# Fitting a nanobody to TonB

How can a nanobody grip a patch of β-strands that mixes greasy side chains with charged arginines and exposed backbone? That is the problem posed by this site on the bacterial energy transducer TonB.

Target sequence: MPPRSDASHLNNPAPAYPALSRRLSEQGQVLLNVYILANGAVGEINLRRSSGYPRLDEAAMAAVQRWRYLPARRGGEPIPFWYVQPIIFALNR

Starting nanobody: QVQLQESGGGLVQAGGSLRLSCAASGSVSGITLMGWYRQAPGKQREFVAISTGGREYYAGSVKGRFTISRDNAKNTVYLQMNSLEPEDTAVYYCNVLYGGNEYWGQGTQVTVSA

Predicted structure:
């Protein structure tokens, strides 16, 4: 059972779009490796694939570091798990 | 392993339309993210459109002109490209995130002449 970040009670706000990135029309996808603990907390984050813009990458990491997940499960037991979290920055979505 | 096959590229005059397709095959069940990127000569690969299955995201330069869609039964993603401009000339790549791994197609050339 993979981890989830989108259950309604988790209240995981999207990263703030950095103002300078918006002005410069910087857009893209960040892929993060997120170590999700058995209690659903974020343990470690590292950058798996950059958006091409360090400001967007940093905004994604700062936001996800404060997220909570429903943890991965094996045989009904919560387990720690490395999860690939995409974060998308697109103007006028 | 996932194999990706793009098709639908070609030469088109400005103002024209093309539809790209990318089919994922292999031992796949439930691809959560499919998208399109492009790379013009001498430039970095850039985001074009992404579908998560519930939301669609577009680069600002293509919004309103390009539409991404999916046929989940066929594990296929499409990119409808309307009102093409010479600046859209690039190799277009399919990208899939499945099982924590990224997969990329070999690319299909789109050339838009004035």
């Amino acid at each position: 059972m993979p981890p989830r970040s989108d259950a309604s009670h988790l209240n995981n706000p999207a990263p703030a779009y950095p103002a300078l990135s918006r002005r410069l029309s910087e857009q893209g996808q960040v892929l993060l490796n997120v170590y999700i603990l058995a209690n659903g907390a974020v343990g470690e984050i590292n950058l798996r694939r950059s958006s091409g813009y360090p400001r967007l990458d940093e905004a994604a990491m700062a936001a996800v570091q404060r997220w909570r997940y429903l943890p991965a499960r094996r045989g009904g037991e919560p387990i720690p798990f490395w999860y690939v979290q995409p974060i998308i920055f697109a103007l006028n979505r | 392993q996932v194999q990706l096959q793009e098709s639908g590229g070609g030469l088109v005059q400005a103002g024209g339309s093309l539809r790209l397709s990318c089919a994922a095959s292999g031992s796949v069940s439930g691809i959560t993210l499919m998208g399109w990127y492009r790379q013009a000569p001498g430039k970095q690969r850039e985001f074009v459109a992404i579908s998560t299955g519930g939301r669609e995201y577009y680069a600002g330069s293509v919004k309103g002109r390009f539409t991404i869609s999916r046929d989940n039964a066929k594990n296929t993603v499409y990119l409808q490209m309307n009102s093409l401009e010479p600046e859209d000339t690039a190799v277009y790549y399919c990208n899939v995130l499945y099982g924590g791994n990224e997969y990329w197609g070999q690319g299909t050339q789109v050339t838009v002449s004035a």

All structures and effects here are computational, so each verdict comes from a prediction rather than an assay. Numbering runs sequentially along each chain, not by an antibody scheme. Each variant makes one substitution in the current lead, the best binder so far, initially the starting nanobody.

## 1. E102M

Q: Would E102M, in CDR3, likely compromise the binder's hold on TonB?

A: Yes, the predicted hold weakens greatly. Glu102 lies against target Leu31 and Arg49, forming a salt bridge with the arginine. Methionine cannot supply that charge, a plausible cause, but the variant has no reliable pose to inspect.

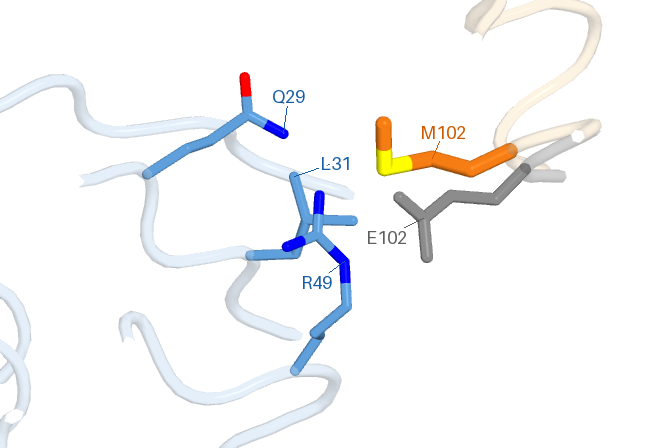
E102M overlaid on the lead's pose near target Gln29, Leu31 and Arg49, with the old side chain gray, the new one orange and target residues blue. Each close-up shows one of several predicted models, with close polar atoms joined by dashes; the discussion ignores those that don't recur across predictions.

## 2. E102W

Q: For predicted binding, is E102W an improvement or a regression?

A: A large regression. Tryptophan replaces Arg49's acidic partner with a bulky neutral ring. The model again finds no convincing arrangement, so charge and size cannot be separated as causes.

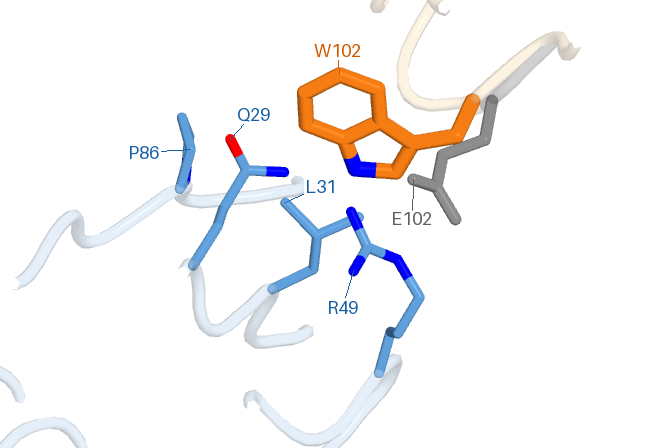
E102W overlaid on the lead's pose near target Leu31 and Arg49.

## 3. Y57N

Q: Is it true that Y57N, in CDR2, would leave binding unaffected?

A: No, predicted binding drops sharply. Tyr57 covers target Ile88 and Ala90. Small, polar asparagine probably leaves this hydrophobic patch exposed, although the variant's pose is too uncertain to tell.

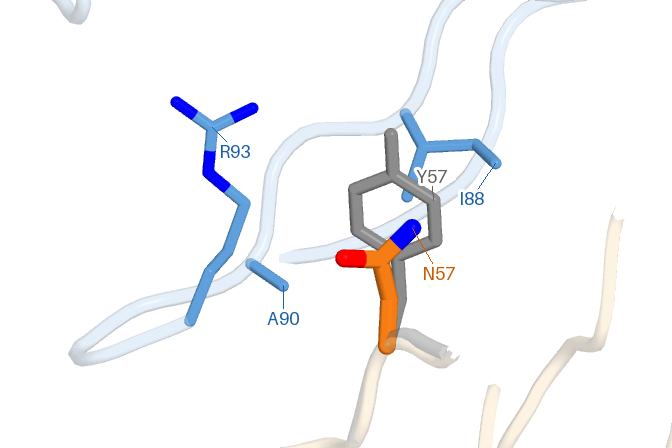
Y57N overlaid on the lead's pose near target Ile88 and Ala90.

## 4. T52Y

Q: Would T52Y, in CDR2, likely weaken the binder's grip?

A: Unlikely; the predicted grip tightens. Thr52 only grazes target Ile88, whereas tyrosine rests on both Pro86 and Ile88. Burying this nonpolar surface seems to outweigh the lost contact between binder Glu102 and target Leu31. This variant becomes the current lead.

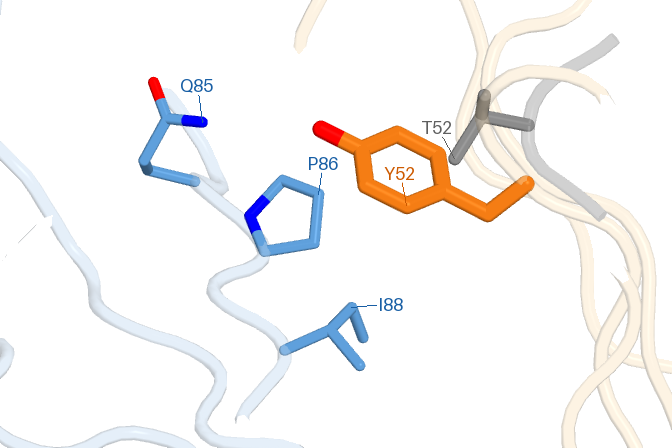
T52Y beside target Gln85, Pro86 and Ile88.

## 5. R55K

Q: Does R55K, in CDR2, improve on the current lead or fall behind it?

A: Neither; predicted binding is on par. Both side chains are positive, and neither touches the target consistently. Binder Glu102 regains target Leu31 without evident benefit, and the lead keeps Arg55.

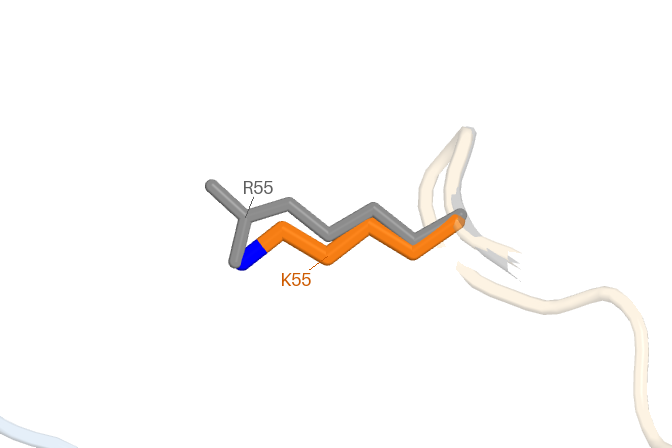
R55K, with the old binder overlaid on the new pose and no target residue near enough to draw.

## 6. Y52F

Q: Would Y52F leave binding unchanged?

A: Yes, essentially unchanged in the prediction. Phenylalanine covers target Pro86 and Ile88 as tyrosine does, suggesting that the ring matters more than the hydroxyl. Elsewhere, a backbone hydrogen bond to target Arg48 and packing on Leu31 return. Tyr52 stays.

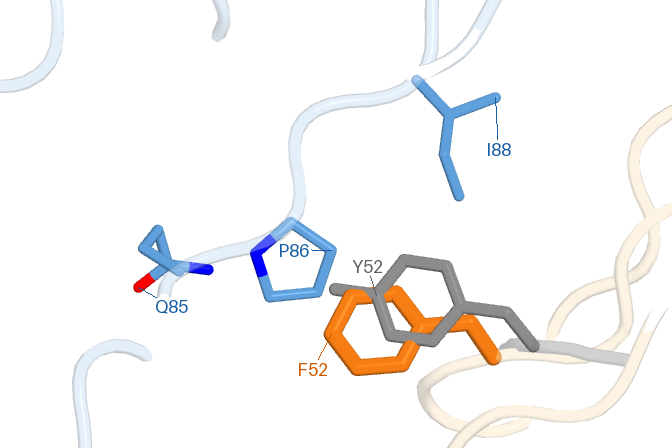
Y52F beside target Gln85, Pro86 and Ile88.

## 7. Y57N

Q: With Tyr52 in place, would Y57N likely compromise the hold?

A: Unlikely; the predicted hold stays about the same. Asn57 merely brushes the target's Ile88 and Ala90, while binder Phe47 adds contact with target Gln29. The same substitution is costly in variant 3, so Tyr52, which also covers Ile88, probably makes the second ring dispensable. The lead retains Tyr57.

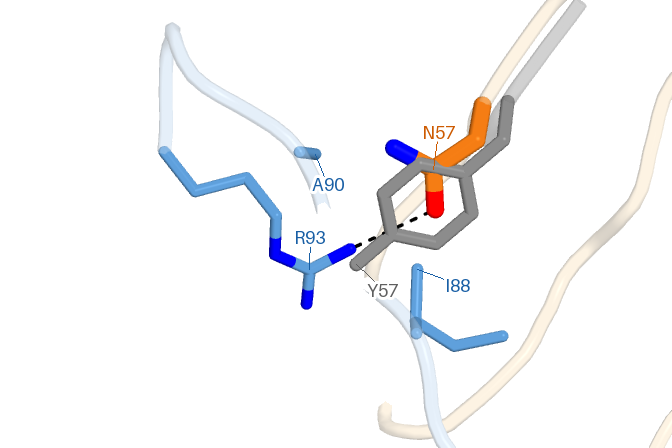
Y57N beside target Ile88, Ala90 and Arg93.

## 8. L33S

Q: In terms of binding, is L33S, in CDR1, a gain or a loss?

A: A large predicted loss. Leu33 sits against target Pro86, while serine makes no lasting contact with TonB. It is probably too short and polar to cover the proline ring.

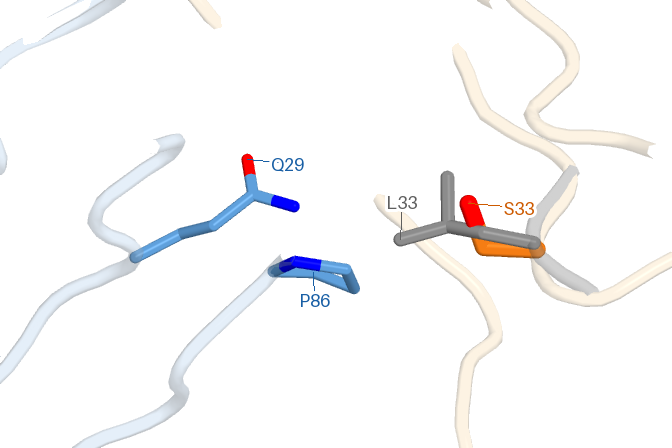
L33S beside target Gln29 and Pro86.

## 9. N95E

Q: Is it true that N95E, in CDR3, would make no difference to binding?

A: Yes, essentially none is predicted. Asn95 hardly reaches target Arg49; glutamate forms a salt bridge with it and a hydrogen bond to target Gln29. Binder Glu102 also regains Leu31. These contacts do not explain the tie, though Arg49 already has an acidic partner, and stripping water from another charge may cancel the gain. Asn95 stays.

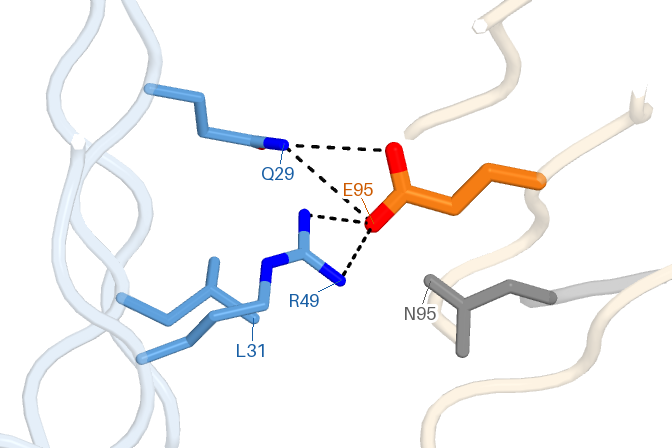
N95E beside target Gln29, Leu31 and Arg49.

## 10. G100N

Q: Would G100N, in CDR3, likely loosen the binder's hold?

A: Unlikely; the hold is predicted to tighten. Gly100 makes a backbone-to-backbone hydrogen bond with target Val84. Asparagine instead uses its side chain to bond to the backbone of target Trp82 and Val84, and nestles against Tyr83 and Val84. Its own backbone bonds to target Arg48, and binder Glu102 recovers Leu31.

An amide both donates and accepts hydrogen bonds, which probably suits this exposed strand edge. The current lead now carries T52Y and G100N.

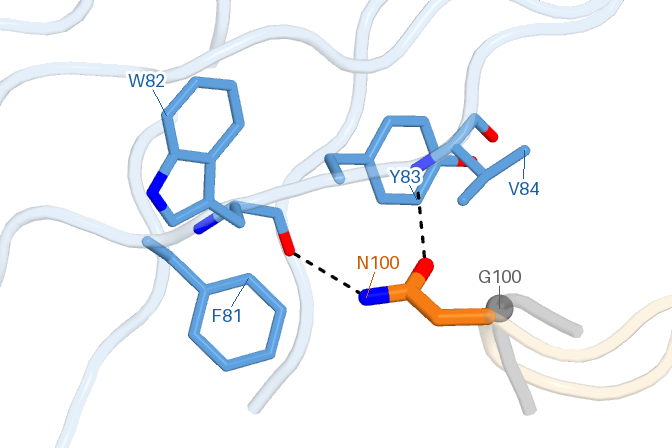
G100N beside target Trp82, Tyr83 and Val84, with the old binder overlaid on the new pose.

## 11. L97V

Q: Is L97V, in CDR3, an improvement or a regression over the current lead?

A: A large regression in predicted binding. Valine keeps leucine's contacts with target Val84 and Pro86 and adds Leu31, while binder Gly99 and Asn101 gain hydrogen bonds. However, binder Phe47 loses target Gln27 and Gly28, and Tyr52 loses Ile88. The shorter, β-branched side chain may shift how the whole nanobody sits.

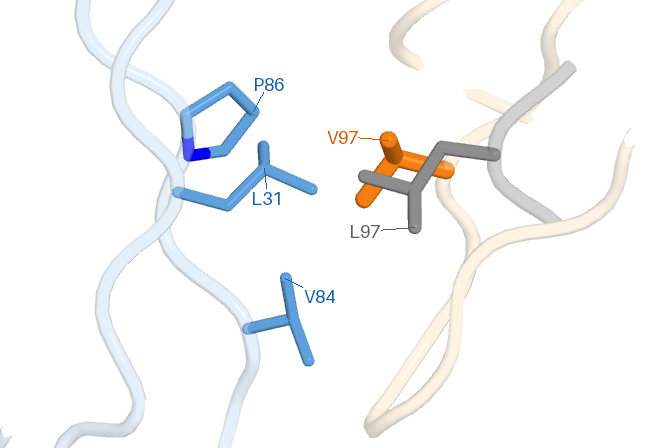
L97V beside target Leu31, Val84 and Pro86.

## 12. L97N

Q: Would binding be unaffected by L97N?

A: No, it is predicted to fall steeply. Asparagine gives up target Val84 and Pro86 and only skims Gln29 and Leu31, while binder Asn100 loses contact with target Tyr83. Taken with valine, this suggests the position needs both leucine's reach and its nonpolar character.

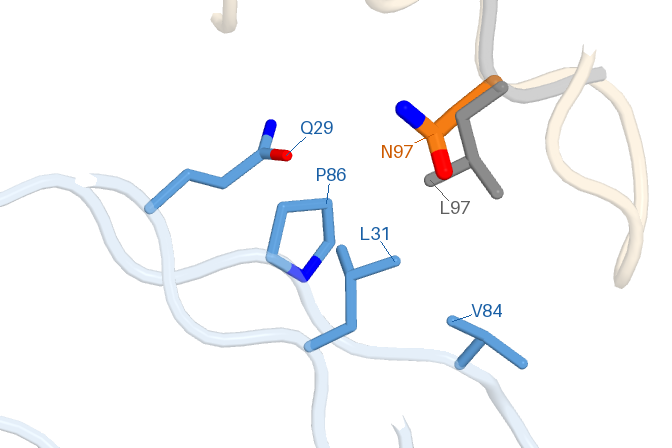
L97N beside target Gln29, Leu31, Val84 and Pro86.

## 13. E102D

Q: Would E102D likely compromise the grip on TonB?

A: Yes, the predicted grip weakens. Aspartate preserves the salt bridge to target Arg49 and the contact with Leu31, but no longer lies along the arginine. Glutamate's extra methylene therefore appears to matter alongside its charge.

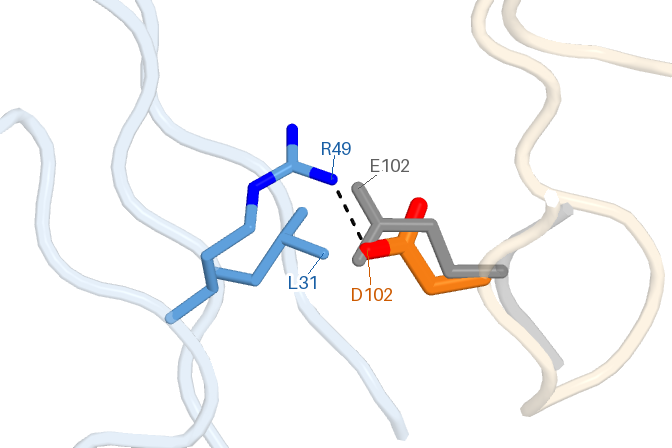
E102D beside target Leu31 and Arg49.

## 14. E102M

Q: On the lead carrying Tyr52 and Asn100, is E102M a step forward or back?

A: A large step back in predicted binding. Methionine still contacts target Leu31 and Arg49, but the salt bridge disappears, as does binder Tyr37's hydrogen bond to Arg49. Binder Arg55 also comes near the like-charged target Arg93. Packing apparently cannot replace the acid.

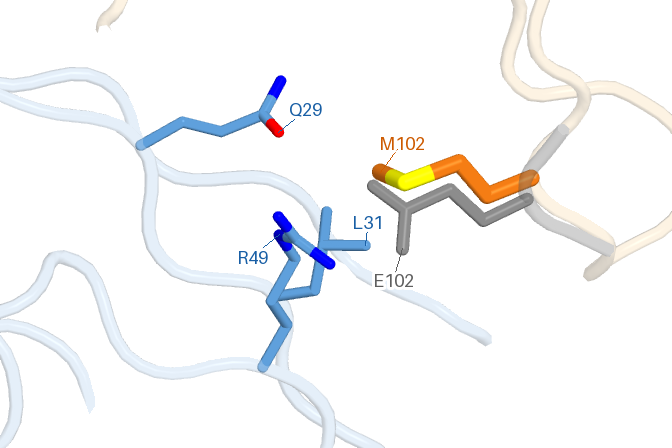
E102M beside target Gln29, Leu31 and Arg49.

## 15. Y52W

Q: Is it true that Y52W would leave binding as it is?

A: No, predicted binding drops. In this lead, Tyr52 also hydrogen-bonds to target Gln85. Tryptophan loses that bond while still covering Pro86 and Ile88. Phenylalanine manages without a hydroxyl in the earlier lead, so the larger ring's fit may be as much to blame.

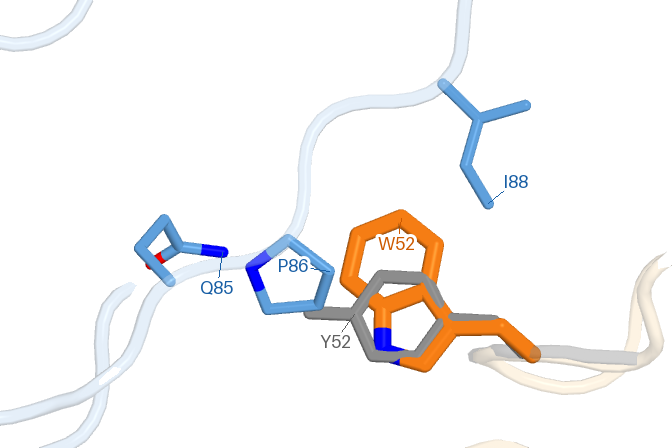
Y52W beside target Gln85, Pro86 and Ile88.

## 16. E102W

Q: With Tyr52 and Asn100 present, would E102W likely weaken the hold?

A: Yes, the predicted hold is far weaker. No dependable pose emerges to replace glutamate's contacts with target Leu31 and Arg49. As with methionine, removing the charge is a likely cause.

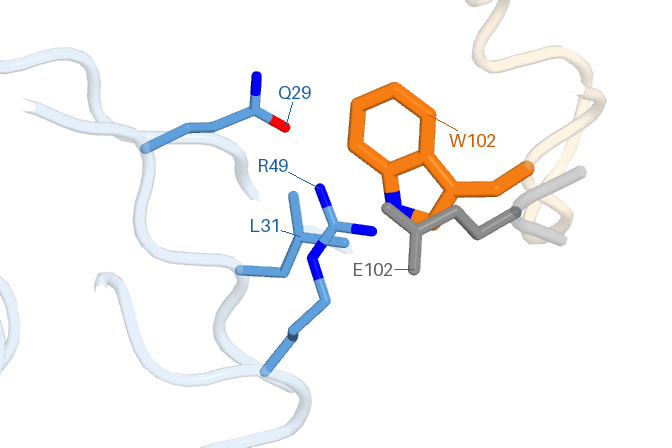
E102W overlaid on the lead's pose near target Leu31 and Arg49.

## What TonB asks of a binder

The best design is variant 10, combining T52Y and G100N. Its predicted binding is far better than the starting nanobody's, with moderate confidence in the modelled interface.

Final sequence: QVQLQESGGGLVQAGGSLRLSCAASGSVSGITLMGWYRQAPGKQREFVAISYGGREYYAGSVKGRFTISRDNAKNTVYLQMNSLEPEDTAVYYCNVLYGNNEYWGQGTQVTVSA

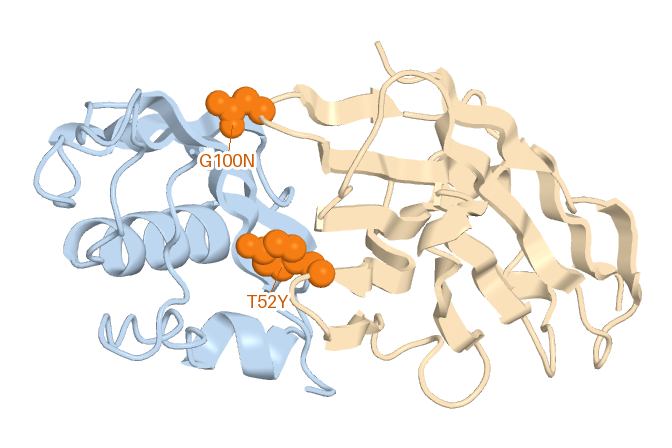
The final complex, with TonB pale blue, the nanobody pale orange, and the T52Y and G100N side chains as orange spheres.

The predictions favor nonpolar cover over the target's Val84, Pro86 and Ile88, supplied by leucines at binder positions 33 and 97 and tyrosine or phenylalanine at 52. They favor glutamate at 102, with the charge and length to engage target Arg49, and asparagine at 100 to bond with the backbone of target Trp82 and Val84. Binder framework residues Tyr37, Phe47, Gly60, Lys63 and Trp104, along with Ile50 in CDR2, also make contact but are untested.

The predictions disfavor neutralizing or shortening the binder's Glu102, putting smaller or polar residues in place of Leu33 or Leu97, enlarging position 52 to tryptophan, and removing the ring at 57 without one at 52. A further acid aimed at target Arg49 from position 95 brings no predicted gain.